A binder for this site must satisfy the backbone hydrogen bonds of an exposed strand edge while covering hydrophobic side chains that lie among both acids and bases. The target is a bacterial cytoplasmic protein, or possibly one domain of it.

Target sequence: MSPETKDQKIKVVSYSGYRGEEIPRSLIIDGKKINVVEIIKTWIEEDLMTRKVRRAFYLKGSDGLKHTIYYNENSMEWFYKIKI

Starting minibinder: QEPLTEKELLEFGRRLAREMGYYEGDEEVPMELNSRKYLFTFYKEKDEDGNPVRIRVEVEELPQ

Structure prediction before any mutation:
């Protein structure tokens, strides 16, 4: 059992840049829409066992809070990083 | 000669990390790409038992 952060699947309204990069515009968490005010930092992660790759976004929301979300390129799904 | 997007830079960094082999600790690699200077930071994330589980790649543009 992993005691650390558990990721939650969420809906993200995004757009594709002209080179196909997915860029988040808003998050939908618990039925509430949070607009992305600023993308503070991005990075990429690769799982060493599965070799799956995800893009990470640390961002400031319209709620005044900072959030970390992930985009899995293989499944085209977004996840929210939940801290325990 | 168009600038690389952030996604393209991160993917380049991920490929580089694989070609270099993953490192035990953090490593910073300065590079010049398309006449712009970047700093790639690679580090290995570990689980609660200390086993490496993920490579994390960051990039930032350096002052010109």
């Amino acid at each position: 059992m992993s005691p650390e952060t558990k990721d939650q699947k969420i809906k993200v309204v995004s757009y594709s840049g002209y080179r196909g990069e997915e860029i988040p515009r808003s998050l939908i968490i618990d039925g509430k829409k949070i607009n992305v005010v600023e993308i503070i930092k991005t990075w990429i992660e690769e799982d060493l066992m599965t070799r799956k790759v995800r893009r990470a976004f640390y961002l400031k929301g319209s709620d005044g809070l900072k959030h970390t979300i992930y985009y899995n390129e293989n499944s085209m799904e977004w996840f929210y990083k939940i801290k325990i | 000669q168009e600038p690389l997007t952030e996604k393209e830079l991160l993917e380049f960094g991920r490929r580089l990390a694989r070609e270099m082999g993953y490192y035990e600790g953090d490593e910073e690699v300065p590079m010049e790409l398309n006449s712009r200077k970047y700093l790639f930071t690679f580090y290995k994330e570990k689980d609660e038992d200390g086993n490496p589980v993920r490579i994390r790649v960051e990039v930032e543009e350096l002052p010109q």

All structures and binding effects here are model predictions, and experiments might show otherwise.

The binder's third strand pairs with the target's edge, with V53, I55 and V57 making backbone hydrogen bonds to target L48, E46 and I44, respectively. Its first helix lies across target T42, W43 and I44 and reaches the charged residues around them. Each mutant is made from, and compared with, the best design so far, called the parent. Residues belong to the binder unless marked as the target's.

The first mutant is K7Y+R56M. In the helix, K7 rests on target E21 and R55 and forms a salt bridge with target E73, while R56 in the pairing strand lies on target W43, near the like charge of target K41. Predicted binding is unchanged, and the parent stays. Y7 hydrogen-bonds to target E73 and reaches target R19, and M56 touches target W43 and E45. These gains may offset the lost salt bridges, including that of E2 with target R19.

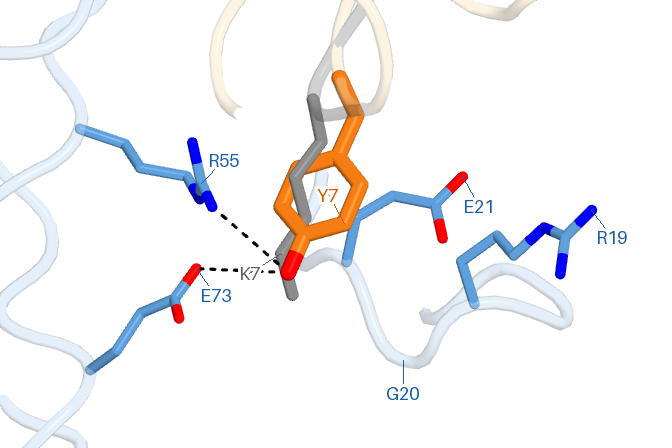
K7Y near target R19, E21, R55 and E73, with the old side chain gray, the new one orange and target residues blue. Throughout, dashed lines are the polar contacts of just the one model drawn; only those that persist from model to model count as bonds in the text.

L10E+R54S replaces a helix leucine lying on target W43 and I44 and a strand arginine lying on target E45, near target R54. The prediction flags a possible affinity loss, and the pair is dropped. E10 hydrogen-bonds to target T42 and the target W43 backbone and pairs with target R55, whereas S54 only grazes the target. Lost packing at 54 or the cost of desolvating E10 may outweigh the new bonds.

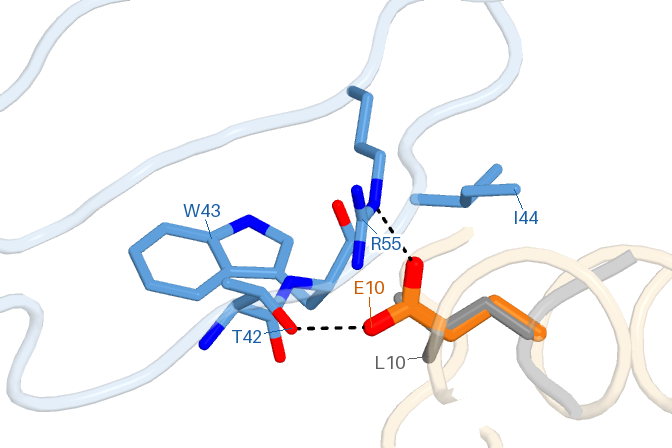
L10E among target T42, W43, I44 and R55.

E48R+R56Y changes a loop glutamate that brushes target M1 and the arginine on target W43. In the model, this mutant looks like neither a better nor a worse binder than the parent, which is retained. R48 finds no lasting partner, and Y56 lies against target E45. A new salt bridge from R54 to target D47 may balance packing lost at R18 and V57.

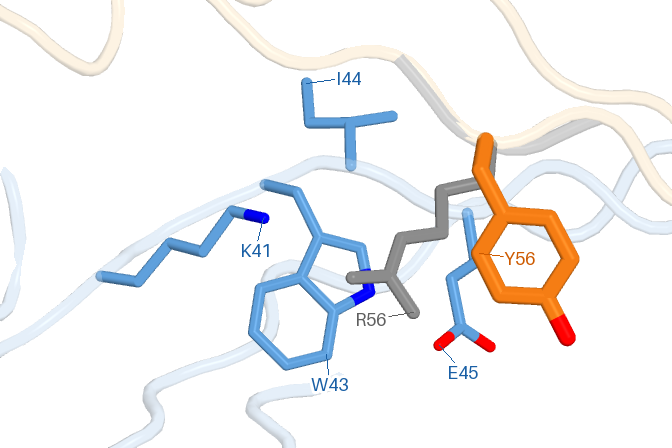
R56Y beside target K41, W43 and E45.

Y22K+K44M alters a loop residue and a second-strand residue, neither in steady contact with the target. With both applied, binding is predicted to be maintained, and neither is kept. K22 stays free and M44 merely skims target L48, probably too little to matter.

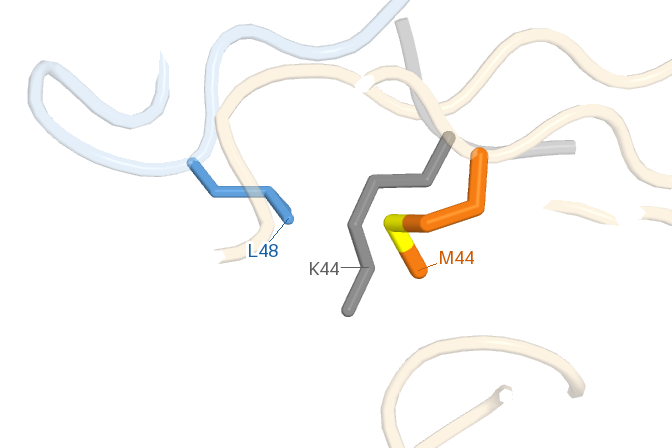
K44M near target L48.

G25S+V53I combines a loop position away from the interface with the valine whose backbone bonds to target L48. The mutant is expected to bind about as well as the parent, which stands. I53 keeps that bond, plausibly because main-chain pairing is indifferent to one extra side-chain carbon.

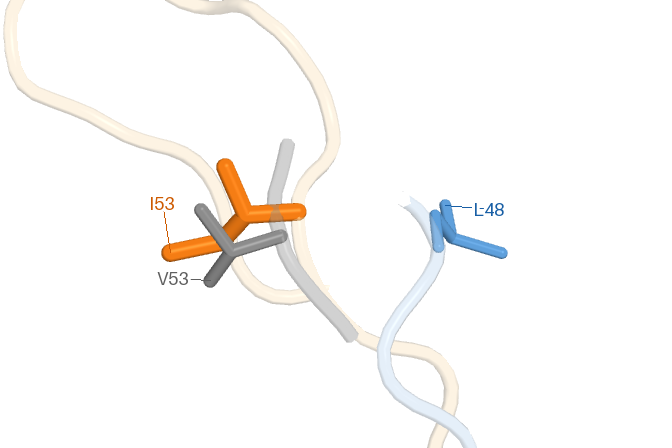
V53I beside target L48.

R56W+V57L enlarges neighboring strand residues that rest on target W43 and I44, respectively. The computed result is a far weaker hit than the parent, and it is discarded. W56 contacts target W43 and E45, and L57 keeps the valine's contacts, but E11 loses its packing on target I44, as do R14 and R18 on target E46. The bulkier strand may be displacing the helix.

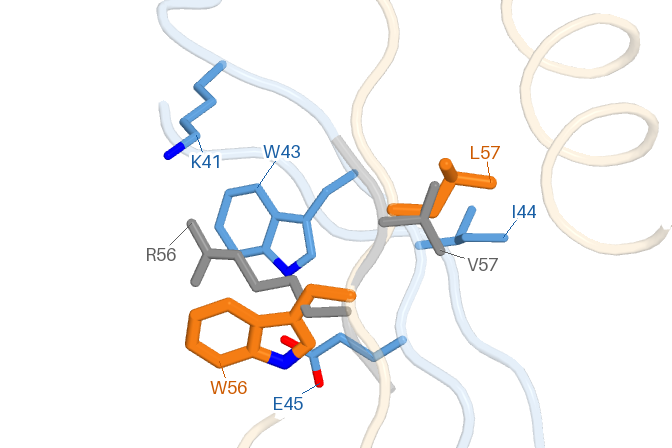
R56W+V57L with target K41, W43, I44 and E45.

R14K+V53I pairs the same mutation opposite target L48 with a change in the helix, where R14 lies across target I44, E46 and V53 and forms a salt bridge with that glutamate. Predicted binding is impaired, so the parent stays. K14 touches only target V53, while I53 keeps its backbone bond. Because V53I is tolerated alongside G25S, R14K is the likelier cause: lysine conserves the charge but lacks arginine's broad, flat guanidinium group.

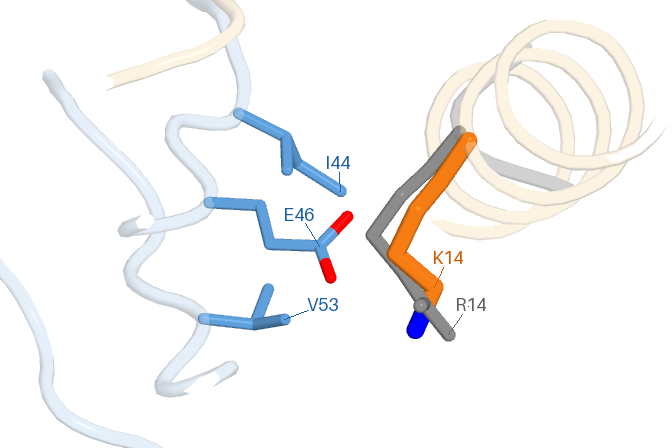
R14K with target I44, E46 and V53.

P52W+V53Y+I55Y+V57F places aromatic rings at a loop proline that grazes target L48 and at the strand residues paired with target L48, E46 and I44. The model flags a possible large loss of affinity, and the set is rejected. The backbone bonds survive and Y53 reaches target S2, but Y55 no longer packs against target L48, nor F57 and R14 against target I44. The rings seem collectively too bulky to seat well.

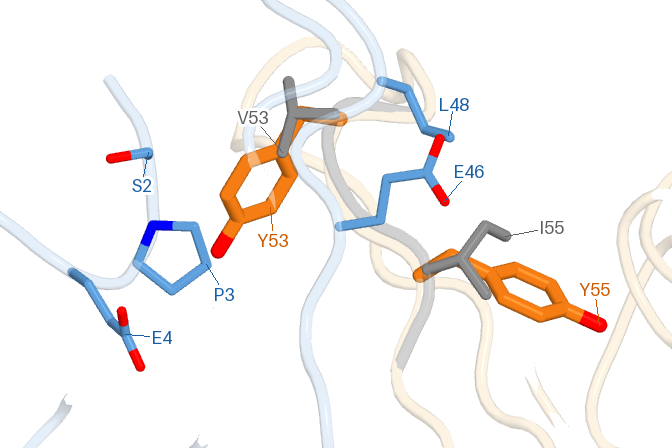
I55Y+V53Y with target S2, E46 and L48.

E11D+I55L shortens a helix glutamate touching target I44 and reshapes the strand residue touching target L48. As modelled, the mutant looks no better and no worse than the parent and is not adopted. Both packing contacts go, although L55 keeps its backbone bond. D11 gains a salt bridge to target R55 as K7 loses its own to target E73, perhaps an even trade.

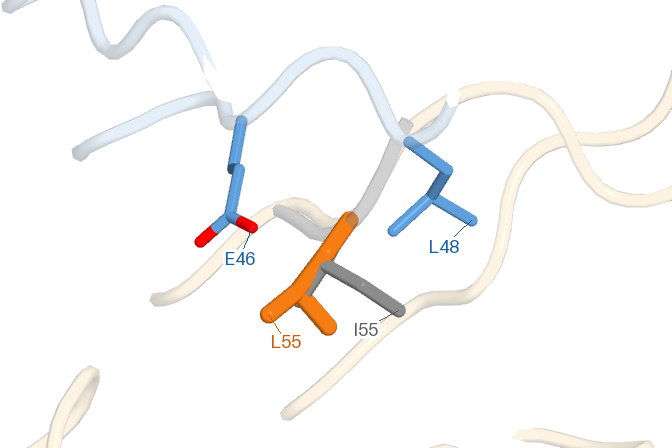
I55L beside target E46 and L48.

Next is E2P+E27Q+R54K+I55L. In the opening loop, E2 bonds to target Y18 and R19; E27 in the first strand has no partner; and R54 and I55 lie on target E45 and L48. With these mutations applied, computed binding is maintained, as is the parent. P2 lets go of the target, but K54 forms a possibly compensating salt bridge with target E45, and L55 preserves the isoleucine's contacts.

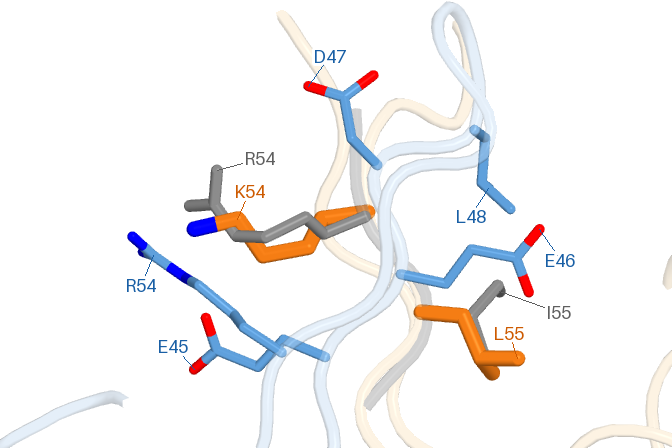
R54K+I55L with target E45, E46, L48 and R54.

Y22W+E48D changes two loop residues, the first clear of the target and the second just reaching target M1. The mutant is predicted to bind about as well as the parent and is set aside. Its contacts are the same, suggesting that these conservative mutations are too peripheral to register.

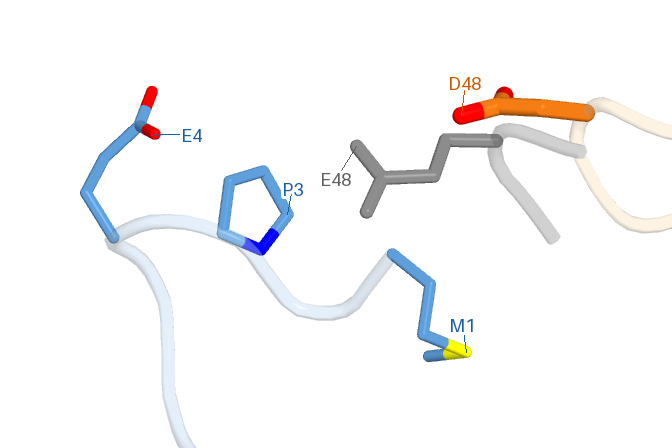
E48D near target M1, P3 and E4.

E6I+K7I+R18A+I55K removes helix charges and adds one to the strand. E6 hydrogen-bonds to target T42, K7 and R18 pair with target E73 and E46, and I55 leans on target L48. The prediction is a weaker hit than the parent, which stays. Those polar helix contacts vanish, and new salt bridges, from K55 to target E46 and from E11 to target R55, apparently fail to repay them.

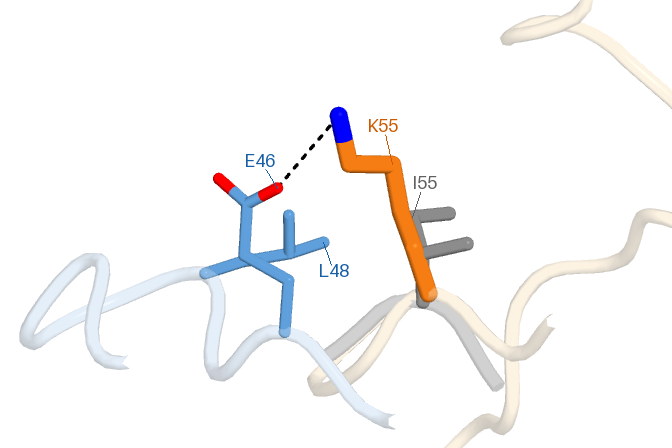
I55K beside target E46 and L48.

Y22L+E58L replaces the free loop tyrosine and a strand glutamate paired with target K41. Modelled binding is impaired, and neither mutation is kept. L58 lies against target K41 and W43 but cannot balance the lysine's charge. Since L22 stays out of contact, the missing salt bridge is the likelier cause, even though R56 gains one with target E45.

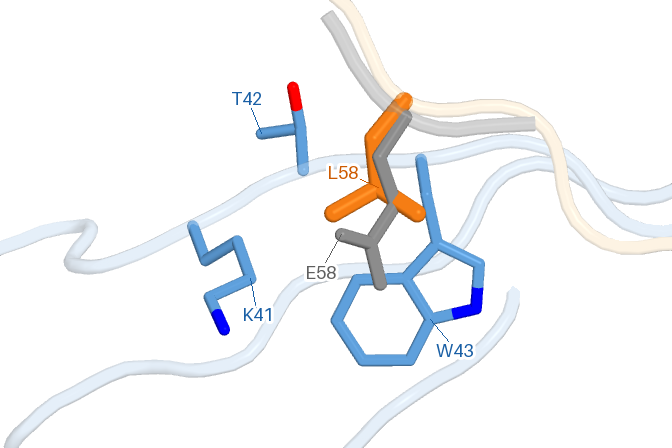
E58L with target K41, T42 and W43.

E6Q+L10E alters residues one helical turn apart, E6 bonded to target T42 and L10 resting on target W43 and I44. The prediction flags a possible affinity gain, and this mutant becomes the parent. E10 takes over the hydrogen bond to target T42, preserves the leucine's packing and pairs with target R55, while Q6 recedes. The P3 backbone also bonds to target R19. The contrast with L10E+R54S suggests that E10 pays off when the neighboring acid is removed, when position 54 keeps its packing, or both.

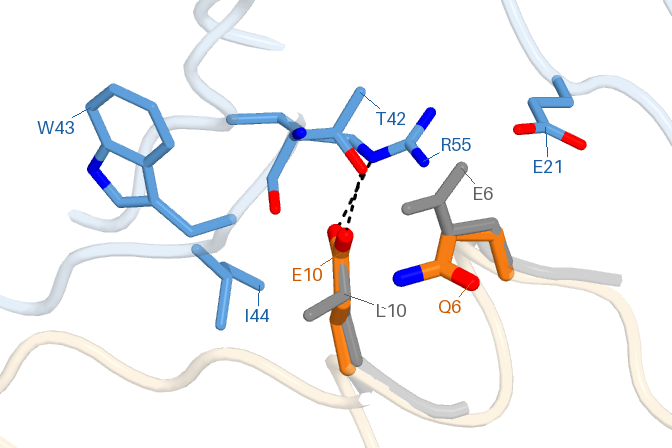
E6Q+L10E with target E21, T42, W43, I44 and R55.

On this parent, E27Q+V53I changes a residue without target contacts and the valine paired with target L48. In the model it looks like neither a better nor a worse binder, and it is not carried forward. Q27 remains free and I53 keeps the backbone bond, so the interface probably feels little difference.

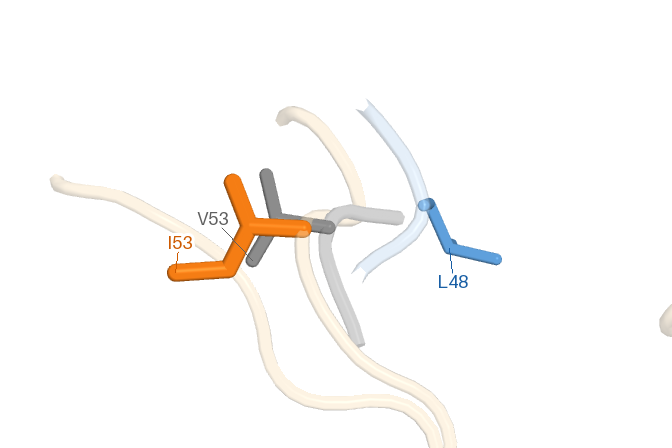
V53I next to target L48.

P52L+R56N replaces the proline skimming target L48 and the arginine on target W43. With both applied, binding is predicted to be reduced, and the parent stands. L52 settles against target L48, and N56 touches target W43 and E45 without placing a positive charge near target K41. These contacts do not explain the loss.

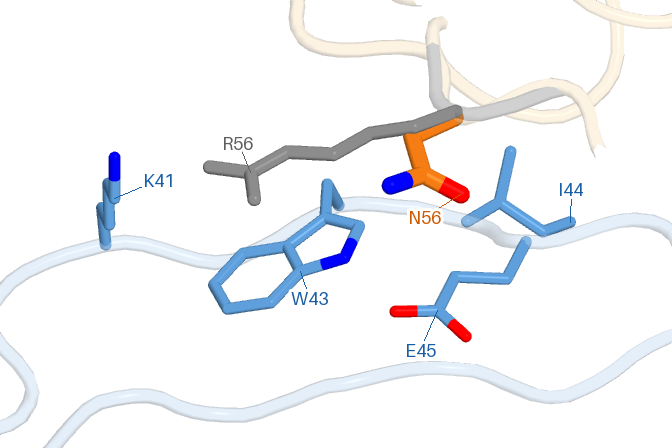
R56N with target K41, W43 and E45.

E8K+E10L+R18K+I55L changes the helix acids paired with target R19 and R55, an arginine near target R51, and the isoleucine on target L48. The mutant is expected to bind less avidly than the parent and is dropped. K8 faces the like charge of target R19, L10 packs but makes no polar bonds, and L55 slips off target L48. Poorer charge matching is a plausible cause, along with R14 and V57 losing their packing on target I44.

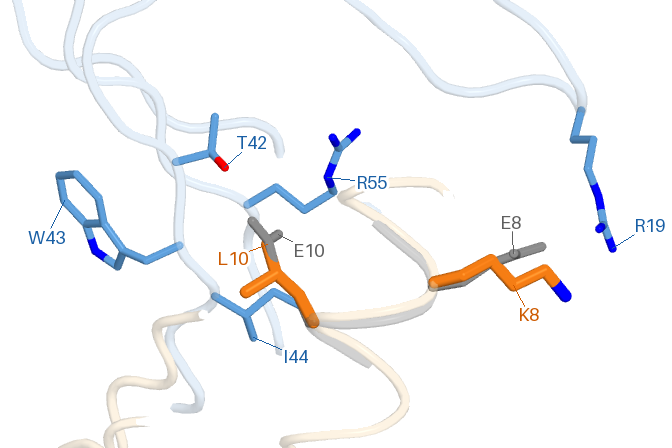
E8K+E10L with target R19, T42, W43, I44 and R55.

In K7E+E10L+R54T+I55F, the outgoing helix residues pair with target E73 and R55, and the outgoing strand residues lie on target E45 and L48. It is computed to be a much weaker hit than the parent, which is retained. T54 and F55 still pack, but L10 loses its salt bridge, and E7, though paired with target R55, sits close to target E21 and E73. Repulsion among these acids may compound a loss of R14 and V57 packing on target I44.

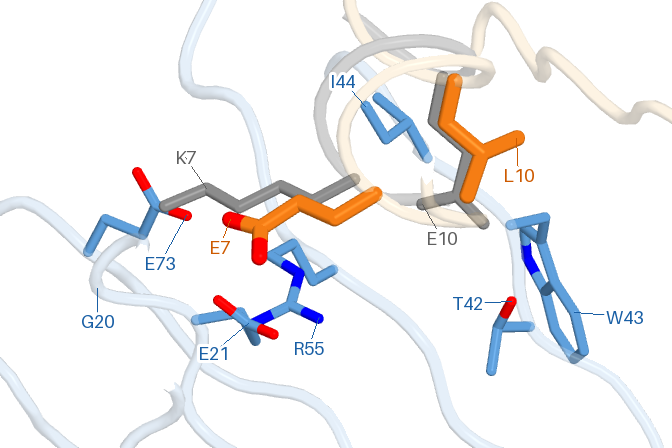
K7E+E10L with target E21, T42, I44, R55 and E73.

Y23N+D26I+R54F+I55L changes a loop residue and a first-strand residue, both off the interface, together with R54, on target E45 near target R54, and I55, on target L48. Predicted binding is improved, and this mutant becomes the parent. N23 and I26 remain free, while F54 and L55 preserve the packing. Elsewhere, T5 gains a hydrogen bond to target E21, Y22 meets target L48, and binder E45 is no longer close to target E45. Relief of repulsion without loss of packing at 54 is a reasonable explanation, though no mutation is tested alone.

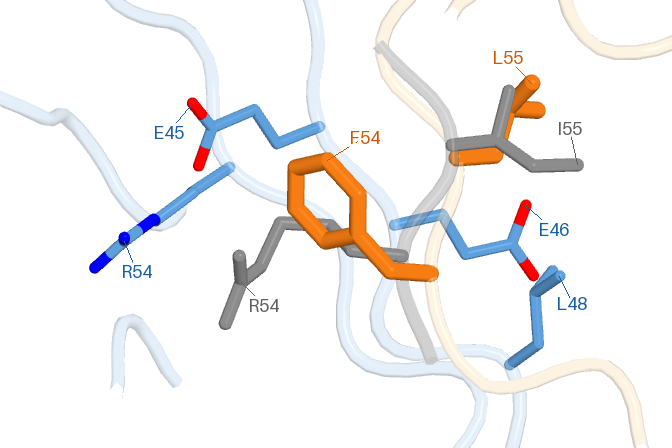
R54F+I55L with target E45, E46, L48 and R54.

The best design overall carries E6Q+L10E+Y23N+D26I+R54F+I55L. It is predicted to bind better than the starting design, and its interface is modelled with confidence.

Final sequence: QEPLTQKELEEFGRRLAREMGYNEGIEEVPMELNSRKYLFTFYKEKDEDGNPVFLRVEVEELPQ

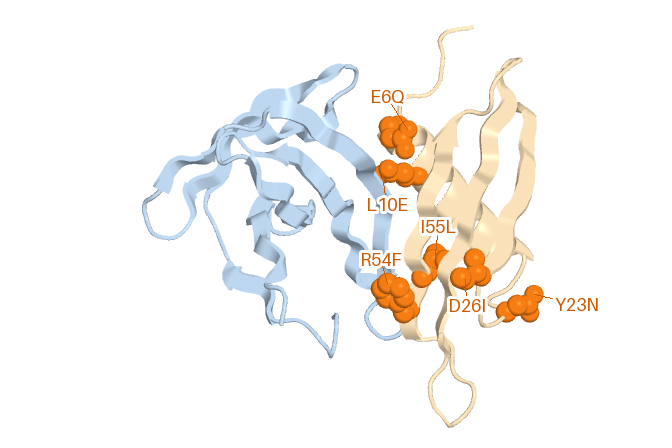
The whole final complex, with the target pale blue, the binder pale orange and side chains that differ from the start as orange spheres.

The predictions favor a strand that pairs with target L48, E46 and I44 through moderately sized aliphatic residues: valine or isoleucine at 53, isoleucine or leucine at 55, and valine at 57. Position 54 appears to need enough side chain to cover target E45, which phenylalanine supplies without repelling target R54. An acid is favored at 58, opposite target K41. Position 56 accepts arginine, methionine or tyrosine, whereas mutants containing tryptophan or asparagine there fare worse.

On the helix, the predictions favor long side chains that pack with their stems and match a charge at their tips: K7 for target E73, E10 (alongside a neutral Q6) for target R55, and R14 for target E46. E8 adds a partner for target R19. The predictions disfavor reversing the charges at 7 and 8, substituting lysine at 14, and crowding positions 53, 55 and 57 with aromatic rings. Because the mutations come in groups, each of these preferences remains an inference.